# Fitting an antibody to ribose 5-phosphate isomerase B

The surface this antibody Fv covers on ribose 5-phosphate isomerase B is mostly helical, mixing charged and hydrophobic side chains beside two short stretches of loop.

Target sequence: MIYIGADHAGYNLKEELKKHLKELGYDFEDLGNKESEPQDDYPDFALKVAQKATETREKGIVICGTGIGSCIVANKVRGARAAAVWDEFTAIQSREHNDANILCLGGRVLDAGTAKKIVRLWLETKFSGEERHLRRIRKIKEIEK

Starting antibody: VH: QVQLQESGPGLVKPSETLSLTCTVSGFPVRQYNSHWVRQAPGKGLEWLGVIRKNGALKYNTPFTSRLTISVDTSKNQFSLKLSSVTAADTAVYYCARDNAMAFDHWGQGTLVTVSS VL: EIVLTQSPDFQSVTPKEKVTITCRASQSIGYGLHWYQQKPDQSPKLLIKHISMLQSGIPSRFSGSGSGTDFTLTINSLEAEDAATYYCQQSHEYPYTFGQGTKLEIK

In silico complex, binder last:
Amino acid sequence: MIYIGADHAGYNLKEELKKHLKELGYDFEDLGNKESEPQDDYPDFALKVAQKATETREKGIVICGTGIGSCIVANKVRGARAAAVWDEFTAIQSREHNDANILCLGGRVLDAGTAKKIVRLWLETKFSGEERHLRRIRKIKEIEK
Amino acid sequence: QVQLQESGPGLVKPSETLSLTCTVSGFPVRQYNSHWVRQAPGKGLEWLGVIRKNGALKYNTPFTSRLTISVDTSKNQFSLKLSSVTAADTAVYYCARDNAMAFDHWGQGTLVTVSS
Amino acid sequence: EIVLTQSPDFQSVTPKEKVTITCRASQSIGYGLHWYQQKPDQSPKLLIKHISMLQSGIPSRFSGSGSGTDFTLTINSLEAEDAATYYCQQSHEYPYTFGQGTKLEIK
């Protein structure tokens, strides 16, 4: 199960990514907005996605204009490790090194083709399990105490 | 420790079915995409196909009518069947897993000879 | 299907020299290019994934670069143990494909 959400700036990309997730055979739940509402606020959707993903120990995808604001909001949720990702390299590194569980994308920055490659790569990359990365993740968890 | 190991008959008669099993240890087979790659003697590497962790199958175009890839999660194994073989199917067969779409671990390979 | 063409097919090299192997794709493949080393009678070994990401346990003398359709594997200061066949592989789209290989031998 993958939780996905977007504000108006990410709405069209979210709808393209939902089709892509279905093609890849991933189950997903759309946490909104389910229509393009120009006055909506990205924190509402980023919060829902991060809370649901962490509560269920699943992954989340949030899209706003640049992905930066969604990443800030998601990282306020205890147990979320959100990454703002803009290319294949940052997609891989956010998984292998950081064990990111929330993917944040910019709907005004990324074309659909690039975003689809990022999403597939992010979902199909495992955390490395190396001790140096585990140590750093433990330090991140200590901050949340 | 991550390991993949191919097993199966090393000799197959023309027109019969080549059948191989990859036994996986150190990780659950259901968590990774599982691939078959072959290498004819003295030749390069040829990707045959994948069974993805969600069960989706992709086969290389020349093999779509002859190739079956399957997974047995209870035995932590995945398998290859290639029907109607000819001498052109003589190769070393490798199983491999991908991580981030690159083959990070390979089996040792098993030579299968197709001989009349 | 995406064709990967490596250059050279074969190279005889002296230890401690810099070696460059190229891989050219028939269309743009983004970051989806990977490099493998294969020694005689052994399975391939992943050296570098996604153009430049060096795998754990691979010596730092190996590096990768490139973009679009043109990619390079570099071995700075060749060691005798680097004598092998090198393959590039794309994962941009199915079917996945490999280059034809580049064989390195020691002079």
């Amino acid at each position: 199960m993958i939780y996905i959400g977007a504000d108006h700036a990410g709405y069209n990309l979210k709808e393209e990514l939902k089709k892509h997730l279905k093609e890849l055979g991933y189950d997903f739940e759309d946490l909104g907005n389910k229509e393009s509402e120009p006055q909506d606020d990205y924190p509402d959707f980023a919060l829902k996605v991060a809370q649901k993903a962490t509560e269920t120990r699943e992954k989340g995808i949030v899209i706003c204009g640049t992905g930066i604001g969604s990443c800030i909001v998601a990282n306020k949720v205890r147990g979320a490790r959100a990454a703002a990702v803009w290319d294949e390299f940052t997609a891989i590194q956010s998984r292998e090194h950081n064990d990111a569980n929330i993917l944040c994308l910019g709907g005004r920055v990324l074309d659909a083709g690039t975003a689809k490659k990022i999403v597939r790569l992010w979902l199909e990359t495992k955390f490395s399990g190396e001790e140096r990365h585990l140590r750093r993740i433990r330090k991140i968890k200590e901050i949340e105490k | 420790q991550v390991q993949l190991q191919e097993s199966g008959p090393g000799l197959v008669k023309p027109s019969e079915t080549l059948s191989l099993t990859c036994t996986v240890s150190g990780f659950p087979v259901r968590q990774y995409n599982s691939h078959w790659v072959r290498q004819a003697p003295g030749k390069g590497l040829e990707w045959l196909g994948v069974i993805r962790k969600n069960g989706a199958l992709k086969y290389n175009t020349p093999f779509t009518s002859r190739l079956t890839i399957s997974v047995d999660t209870s035995k932590n194994q995945f398998s290859l069947k290639l029907s109607s073989v000819t001498a052109a199917d003589t190769a070393v067969y490798y199983c491999a897993r991908d991580n981030a779409m690159a083959f990070d671990h390979w089996g040792q390979g098993t030579l299968v000879t197709v001989s009349s | 299907e995406i064709v990967l063409t490596q250059s050279p097919d074969f190279q005889s090299v002296t230890p401690k020299e810099k070696v460059t192997i190229t891989c050219r794709a028939s269309q743009s493949i983004g970051y989806g290019l990977h490099w493998y080393q294969q020694k005689p009678d052994q399975s391939p070994k992943l050296l570098i994934k996604h153009i430049s990401m060096l795998q754990s346990g691979i010596p730092s003398r190996f590096s990768g670069s490139g973009s679009g359709t043109d990619f390079t594997l570099t071995i700075n200061s060749l060691e005798a143990e680097d004598a092998a066949t090198y393959y590039c592989q794309q994962s941009h789209e199915y079917p996945y494909t490999f280059g034809q290989g580049t064989k390195l031998e020691i002079k």

All structures and outcomes here come from computation, not experiment. Each design is compared with the parent sequence, the best one so far. Numbering runs sequentially along each chain, and residues without a heavy-chain or light-chain label belong to the target.

## 1. What is the binding outcome of heavy-chain Y32F + light-chain M53L?

Prediction: Impaired binding.

Heavy-chain Phe32 still rests against Lys126 without its hydroxyl. Light-chain Leu53 keeps Phe89 and Ile92 but loses the longer methionine's contact with Gln93. Shorter reach may be the cost, though either mutation could be responsible.

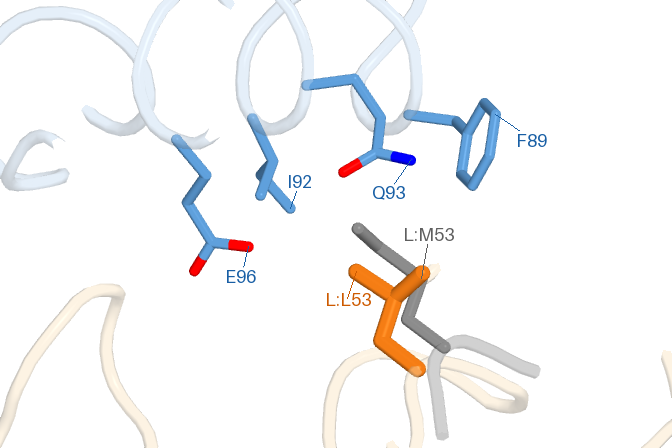
Light-chain M53L near Phe89, Ile92 and Gln93, with the old side chain gray, the new one orange and the target blue. These views use one predicted model apiece and draw its polar contacts as dashes; the text counts only contacts that most of the models share.

## 2. Is heavy-chain M101Q + light-chain M53N likely to strengthen binding?

Prediction: No, it probably weakens it greatly.

In the parent sequence, heavy-chain Met101 lies against Arg120 and Leu121, while light-chain Met53 covers Phe89, Ile92 and Gln93. The variant cannot be placed reliably, but polar amides plausibly suit these partly greasy surfaces poorly.

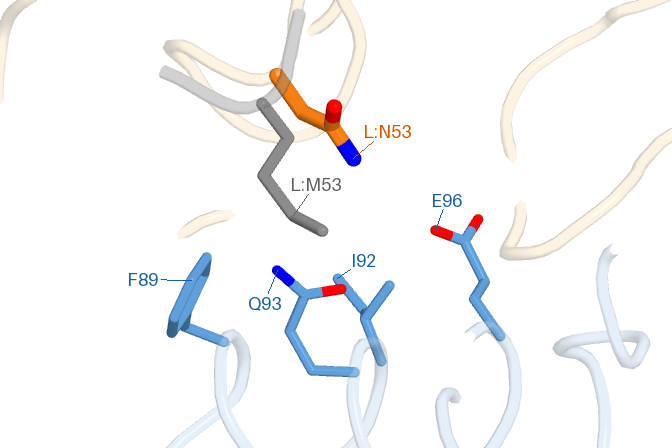
Light-chain M53N near Phe89, Ile92 and Gln93.

## 3. Does heavy-chain N54W + light-chain G30K + light-chain H50I improve or worsen binding?

Prediction: Worsens it sharply.

Originally, heavy-chain Asn54 hydrogen-bonds to the Leu24 backbone, light-chain Gly30 grazes Glu88, and light-chain His50 meets Ile92 and Leu121. No dependable structure emerges afterward, so crowding by tryptophan is only one possible cause.

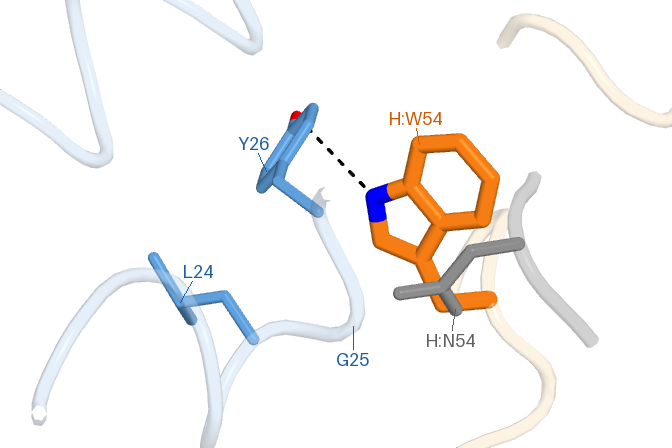
Heavy-chain N54W beside Leu24, Gly25 and Tyr26.

## 4. Heavy-chain M101L + light-chain Y31F: helps, hurts or neutral?

Prediction: Helps.

Heavy-chain Leu101 keeps methionine's contacts with Arg120 and Leu121 and adds Glu124. Light-chain Phe31 stays on Glu88 and also reaches Phe89. Snugger nonpolar packing may explain the gain, and both mutations enter the parent sequence.

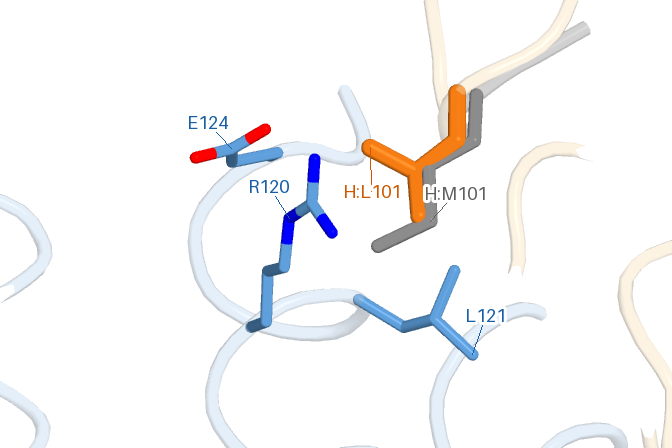
Heavy-chain M101L among Arg120, Leu121 and Glu124.

## 5. How does binding fare with heavy-chain Y32M + heavy-chain L101G + light-chain F31Y?

Prediction: Severely impaired binding.

The mutations replace the ring against Lys126, delete the side chain against Arg120, Leu121 and Glu124, and restore a hydroxyl near Glu88. Glycine may leave a hollow, but there is no trustworthy pose to confirm it.

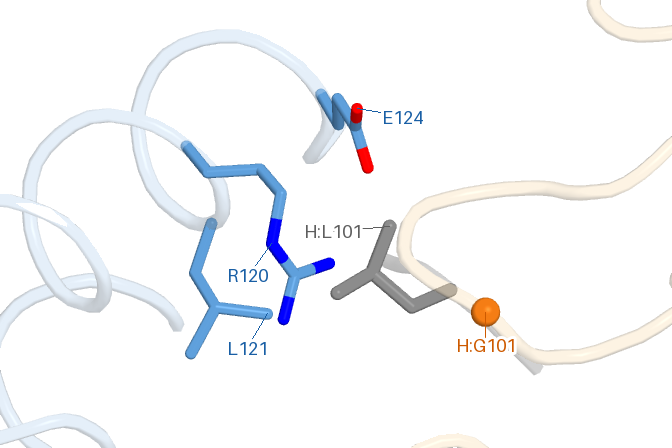
Heavy-chain L101G near Arg120, Leu121 and Glu124.

## 6. Is heavy-chain R52F likely to strengthen binding?

Prediction: No, it probably weakens it.

Heavy-chain Arg52 forms a salt bridge with Glu124 despite sitting near the positive Arg120. Phenylalanine makes no lasting contact, and heavy-chain Asn54 loses its hydrogen bond to Leu24. The bridge seems to outweigh any repulsion between the arginines.

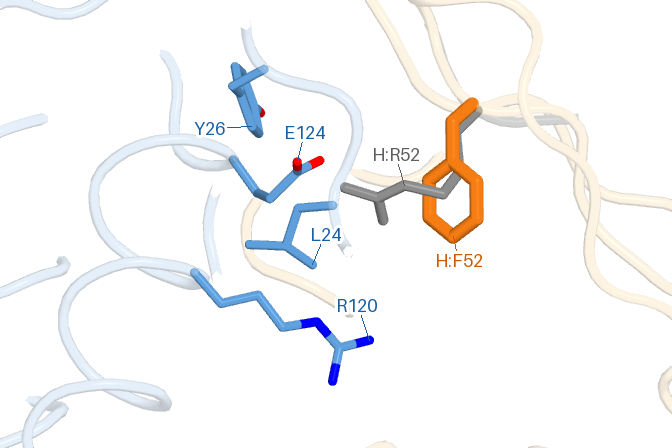
Heavy-chain R52F with Leu24, Arg120 and Glu124.

## 7. Does heavy-chain Q31S + light-chain F31I improve or worsen binding?

Prediction: Neither; it looks neutral.

Heavy-chain Ser31 hydrogen-bonds through its backbone to Lys126, which glutamine only brushes. Light-chain Ile31 keeps Glu88 but gives up Phe89. Gain and loss may cancel, and the parent sequence stays.

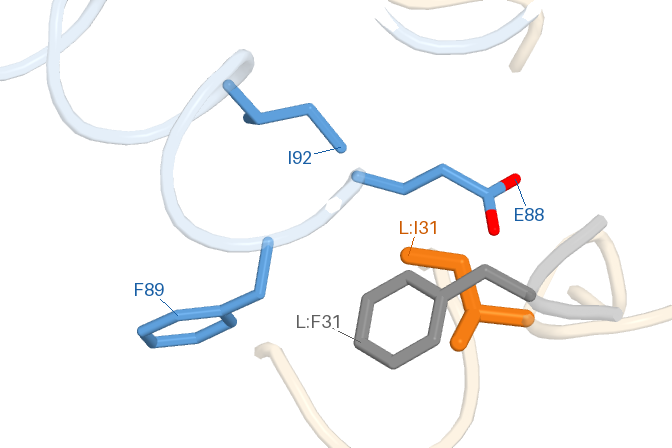
Light-chain F31I near Glu88, Phe89 and Ile92.

## 8. Heavy-chain Y32R + light-chain Y94N: helps, hurts or neutral?

Prediction: Hurts badly.

Heavy-chain Arg32 still touches Lys126, but now sets two positive charges together. Light-chain Asn94 loses tyrosine's hydrogen bond and packing with Arg120, presumably falling short. The bridge from heavy-chain Arg52 to Glu124 also disappears, and a new bond from heavy-chain Asn99 to Glu96 apparently cannot compensate.

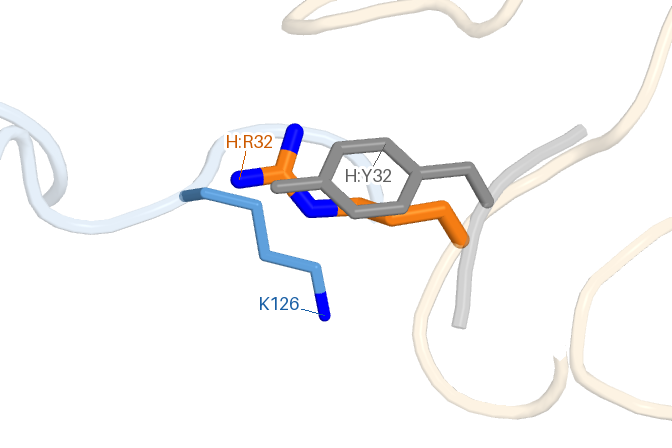
Heavy-chain Y32R beside Lys126.

## 9. What is the binding outcome of heavy-chain A100Y + light-chain H50V?

Prediction: Greatly impaired binding.

Heavy-chain Ala100 bonds backbone to backbone with Glu124 and nestles against Thr125, perhaps leaving no room for tyrosine. Valine may also cover Ile92 and Leu121 less well than histidine. Without a reliable pose, both ideas remain inferences.

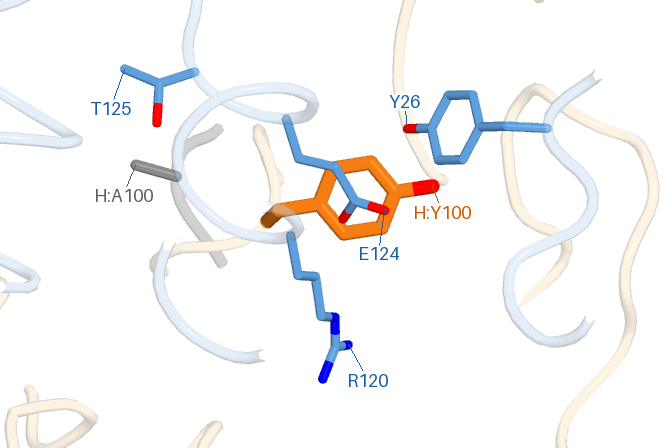
Heavy-chain A100Y laid onto the parent's pose, near Glu124 and Thr125.

## 10. Is heavy-chain N54T likely to strengthen binding?

Prediction: Yes, likely.

Threonine keeps the hydrogen bond to the Leu24 backbone and the packing against Gly25, trading asparagine's bond to Gly25 for contact with Tyr26. Its compact pairing of hydroxyl and methyl seems to suit this loop. The mutation is carried forward.

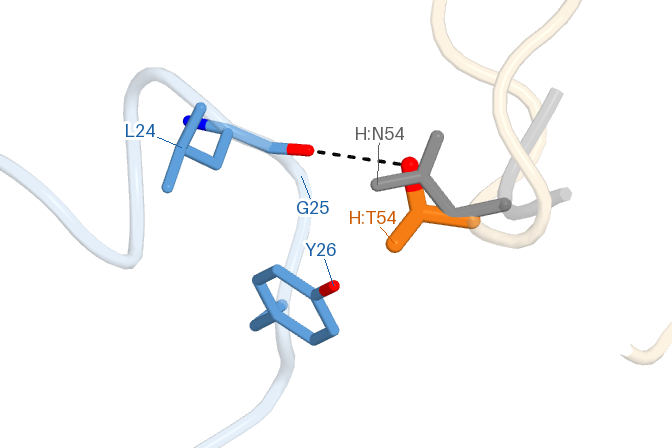
Heavy-chain N54T beside Leu24, Gly25 and Tyr26.

## 11. Does heavy-chain Q31S + N99V + A100S improve or worsen binding?

Prediction: Worsens it.

Heavy-chain Ser31 preserves the backbone bond to Lys126 now present in the parent, while heavy-chain Ser100 keeps Glu124 and hydrogen-bonds to Thr125. Heavy-chain Val99, however, loses asparagine's hydrogen bond and packing with Lys126, making it the likeliest cause, though it is not tested alone.

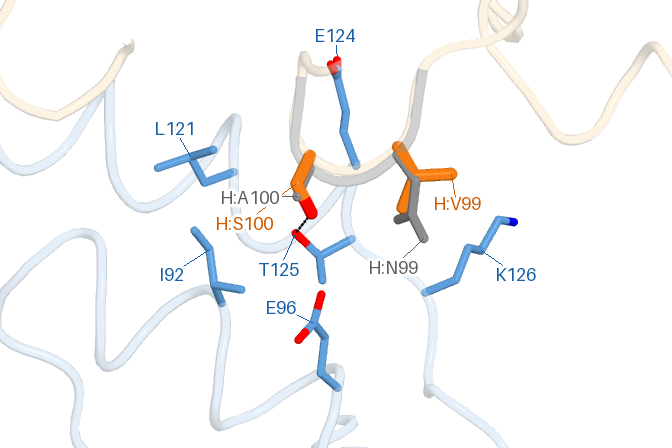
Heavy-chain N99V + A100S near Glu124, Thr125 and Lys126.

## 12. Heavy-chain Q31S + heavy-chain A56V + light-chain H92D: helps, hurts or neutral?

Prediction: Helps.

Light-chain Asp92 turns histidine's glancing contact with Lys117 into packing and a salt bridge. Heavy-chain Val56 newly skims Glu23, Leu24 and Gly25, and heavy-chain Ser31 retains the bond to Lys126. Nearby, light-chain Phe31 gains Lys117 and Leu121, and the light-chain Ser91 backbone bonds to Arg120. Charge pairing may contribute, but the three effects cannot be separated. All join the parent sequence.

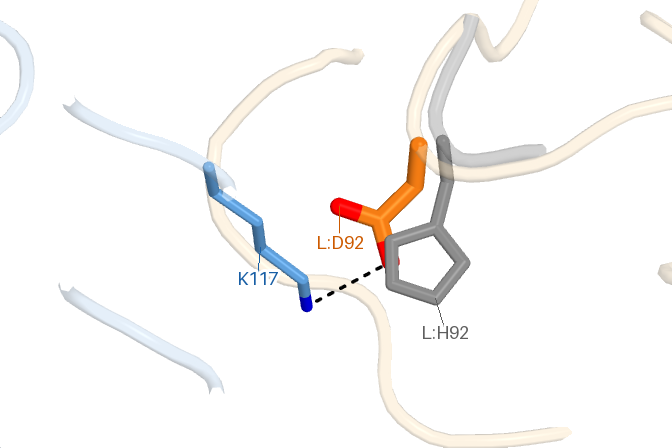
Light-chain H92D beside Lys117.

## 13. How does binding fare with heavy-chain V56W + A100H?

Prediction: Severely impaired binding.

Bulky rings replace a valine at the fringe near Leu24 and the alanine against Glu124 and Thr125. The resulting pose is uncertain. As in design 9, crowding at heavy-chain position 100 is plausible but unproven.

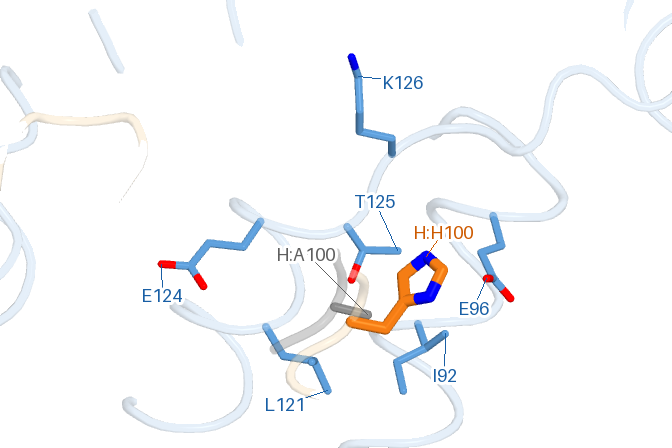
Heavy-chain A100H near Leu121, Glu124 and Thr125.

## 14. Is heavy-chain S31D + T54S likely to strengthen binding?

Prediction: No, it probably weakens it.

Heavy-chain Asp31 keeps the backbone bond to Lys126 without adding a salt bridge. Heavy-chain Ser54 still bonds to Leu24 and touches Gly25, but loses packing against Leu24 and Tyr26, suggesting that threonine's methyl matters.

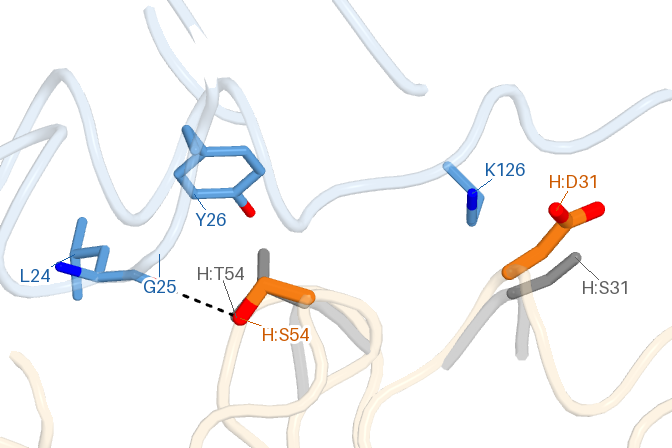
Heavy-chain S31D + T54S with Leu24, Gly25, Tyr26 and Lys126.

## 15. Does heavy-chain N99D + light-chain F31I + light-chain D92H improve or worsen binding?

Prediction: Neither; it looks neutral.

Heavy-chain Asp99 holds Lys126 as asparagine does. Light-chain Ile31 keeps only Glu88, light-chain His92 forfeits the Lys117 salt bridge, and neighbouring contacts with Arg120 and Leu121 vanish. The contacts do not explain why this costs so little. The parent sequence stays.

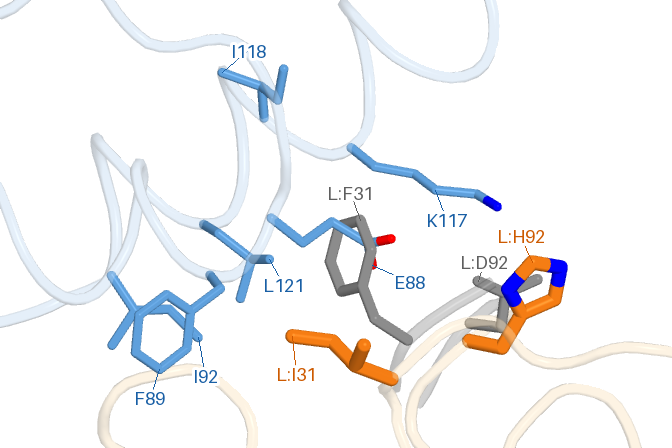
Light-chain F31I + D92H near Glu88, Lys117 and Leu121.

## 16. Light-chain F31K + D92K: helps, hurts or neutral?

Prediction: Hurts.

Light-chain Lys31 touches Glu88 without forming a salt bridge and loses Lys117 and Leu121. Light-chain Lys92 abandons Lys117 and merely grazes Arg120. Since design 15 tolerates similar losses, added positive charge near these basic residues may be the difference.

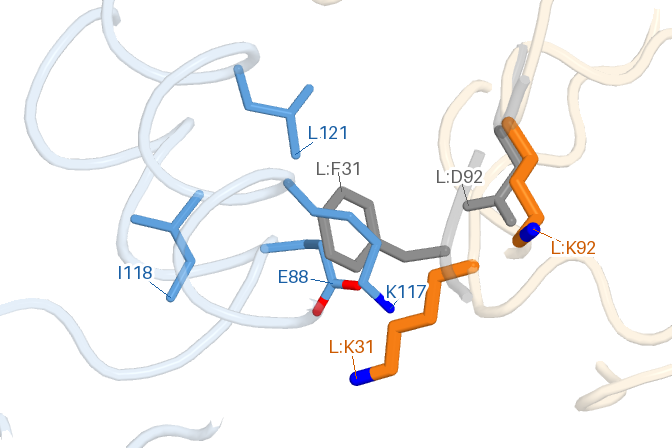
Light-chain F31K + D92K near Glu88, Lys117 and Leu121.

## What this target wants

Design 12 is the best overall, with a confidently modelled interface and far better predicted binding than the start. It carries heavy-chain Q31S + N54T + A56V + M101L and light-chain Y31F + H92D.

Final antibody: VH: QVQLQESGPGLVKPSETLSLTCTVSGFPVRSYNSHWVRQAPGKGLEWLGVIRKTGVLKYNTPFTSRLTISVDTSKNQFSLKLSSVTAADTAVYYCARDNALAFDHWGQGTLVTVSS VL: EIVLTQSPDFQSVTPKEKVTITCRASQSIGFGLHWYQQKPDQSPKLLIKHISMLQSGIPSRFSGSGSGTDFTLTINSLEAEDAATYYCQQSDEYPYTFGQGTKLEIK

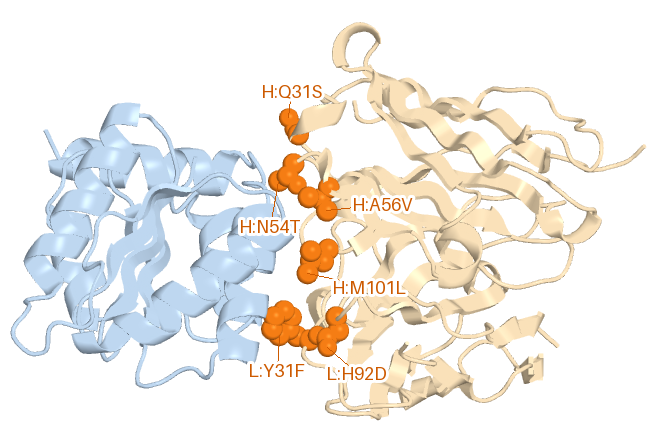
The final complex, with the target pale blue, the antibody pale orange and side chains that differ from the start as orange spheres.

The predictions favor a polar network along the stretch from Arg120 to Lys126. Heavy-chain Arg52 and heavy-chain Asn33 hold Glu124, light-chain tyrosines 94 and 96 bond to Arg120, and asparagine or perhaps aspartate at heavy-chain position 99 meets the Lys126 backbone.

Around that network, they favor close packing: heavy-chain Thr54 by Tyr26, heavy-chain Leu101 on Leu121, and light-chain His50 and light-chain Met53 over Ile92. Phenylalanine and aspartate suit light-chain positions 31 and 92, although neither appears essential.

They argue against losing the arginine at heavy-chain position 52. More tentatively, since these mutations come in combinations, they disfavor rings at heavy-chain position 100, glycine or a polar amide at heavy-chain position 101, and new positive charges near Lys117 or Lys126.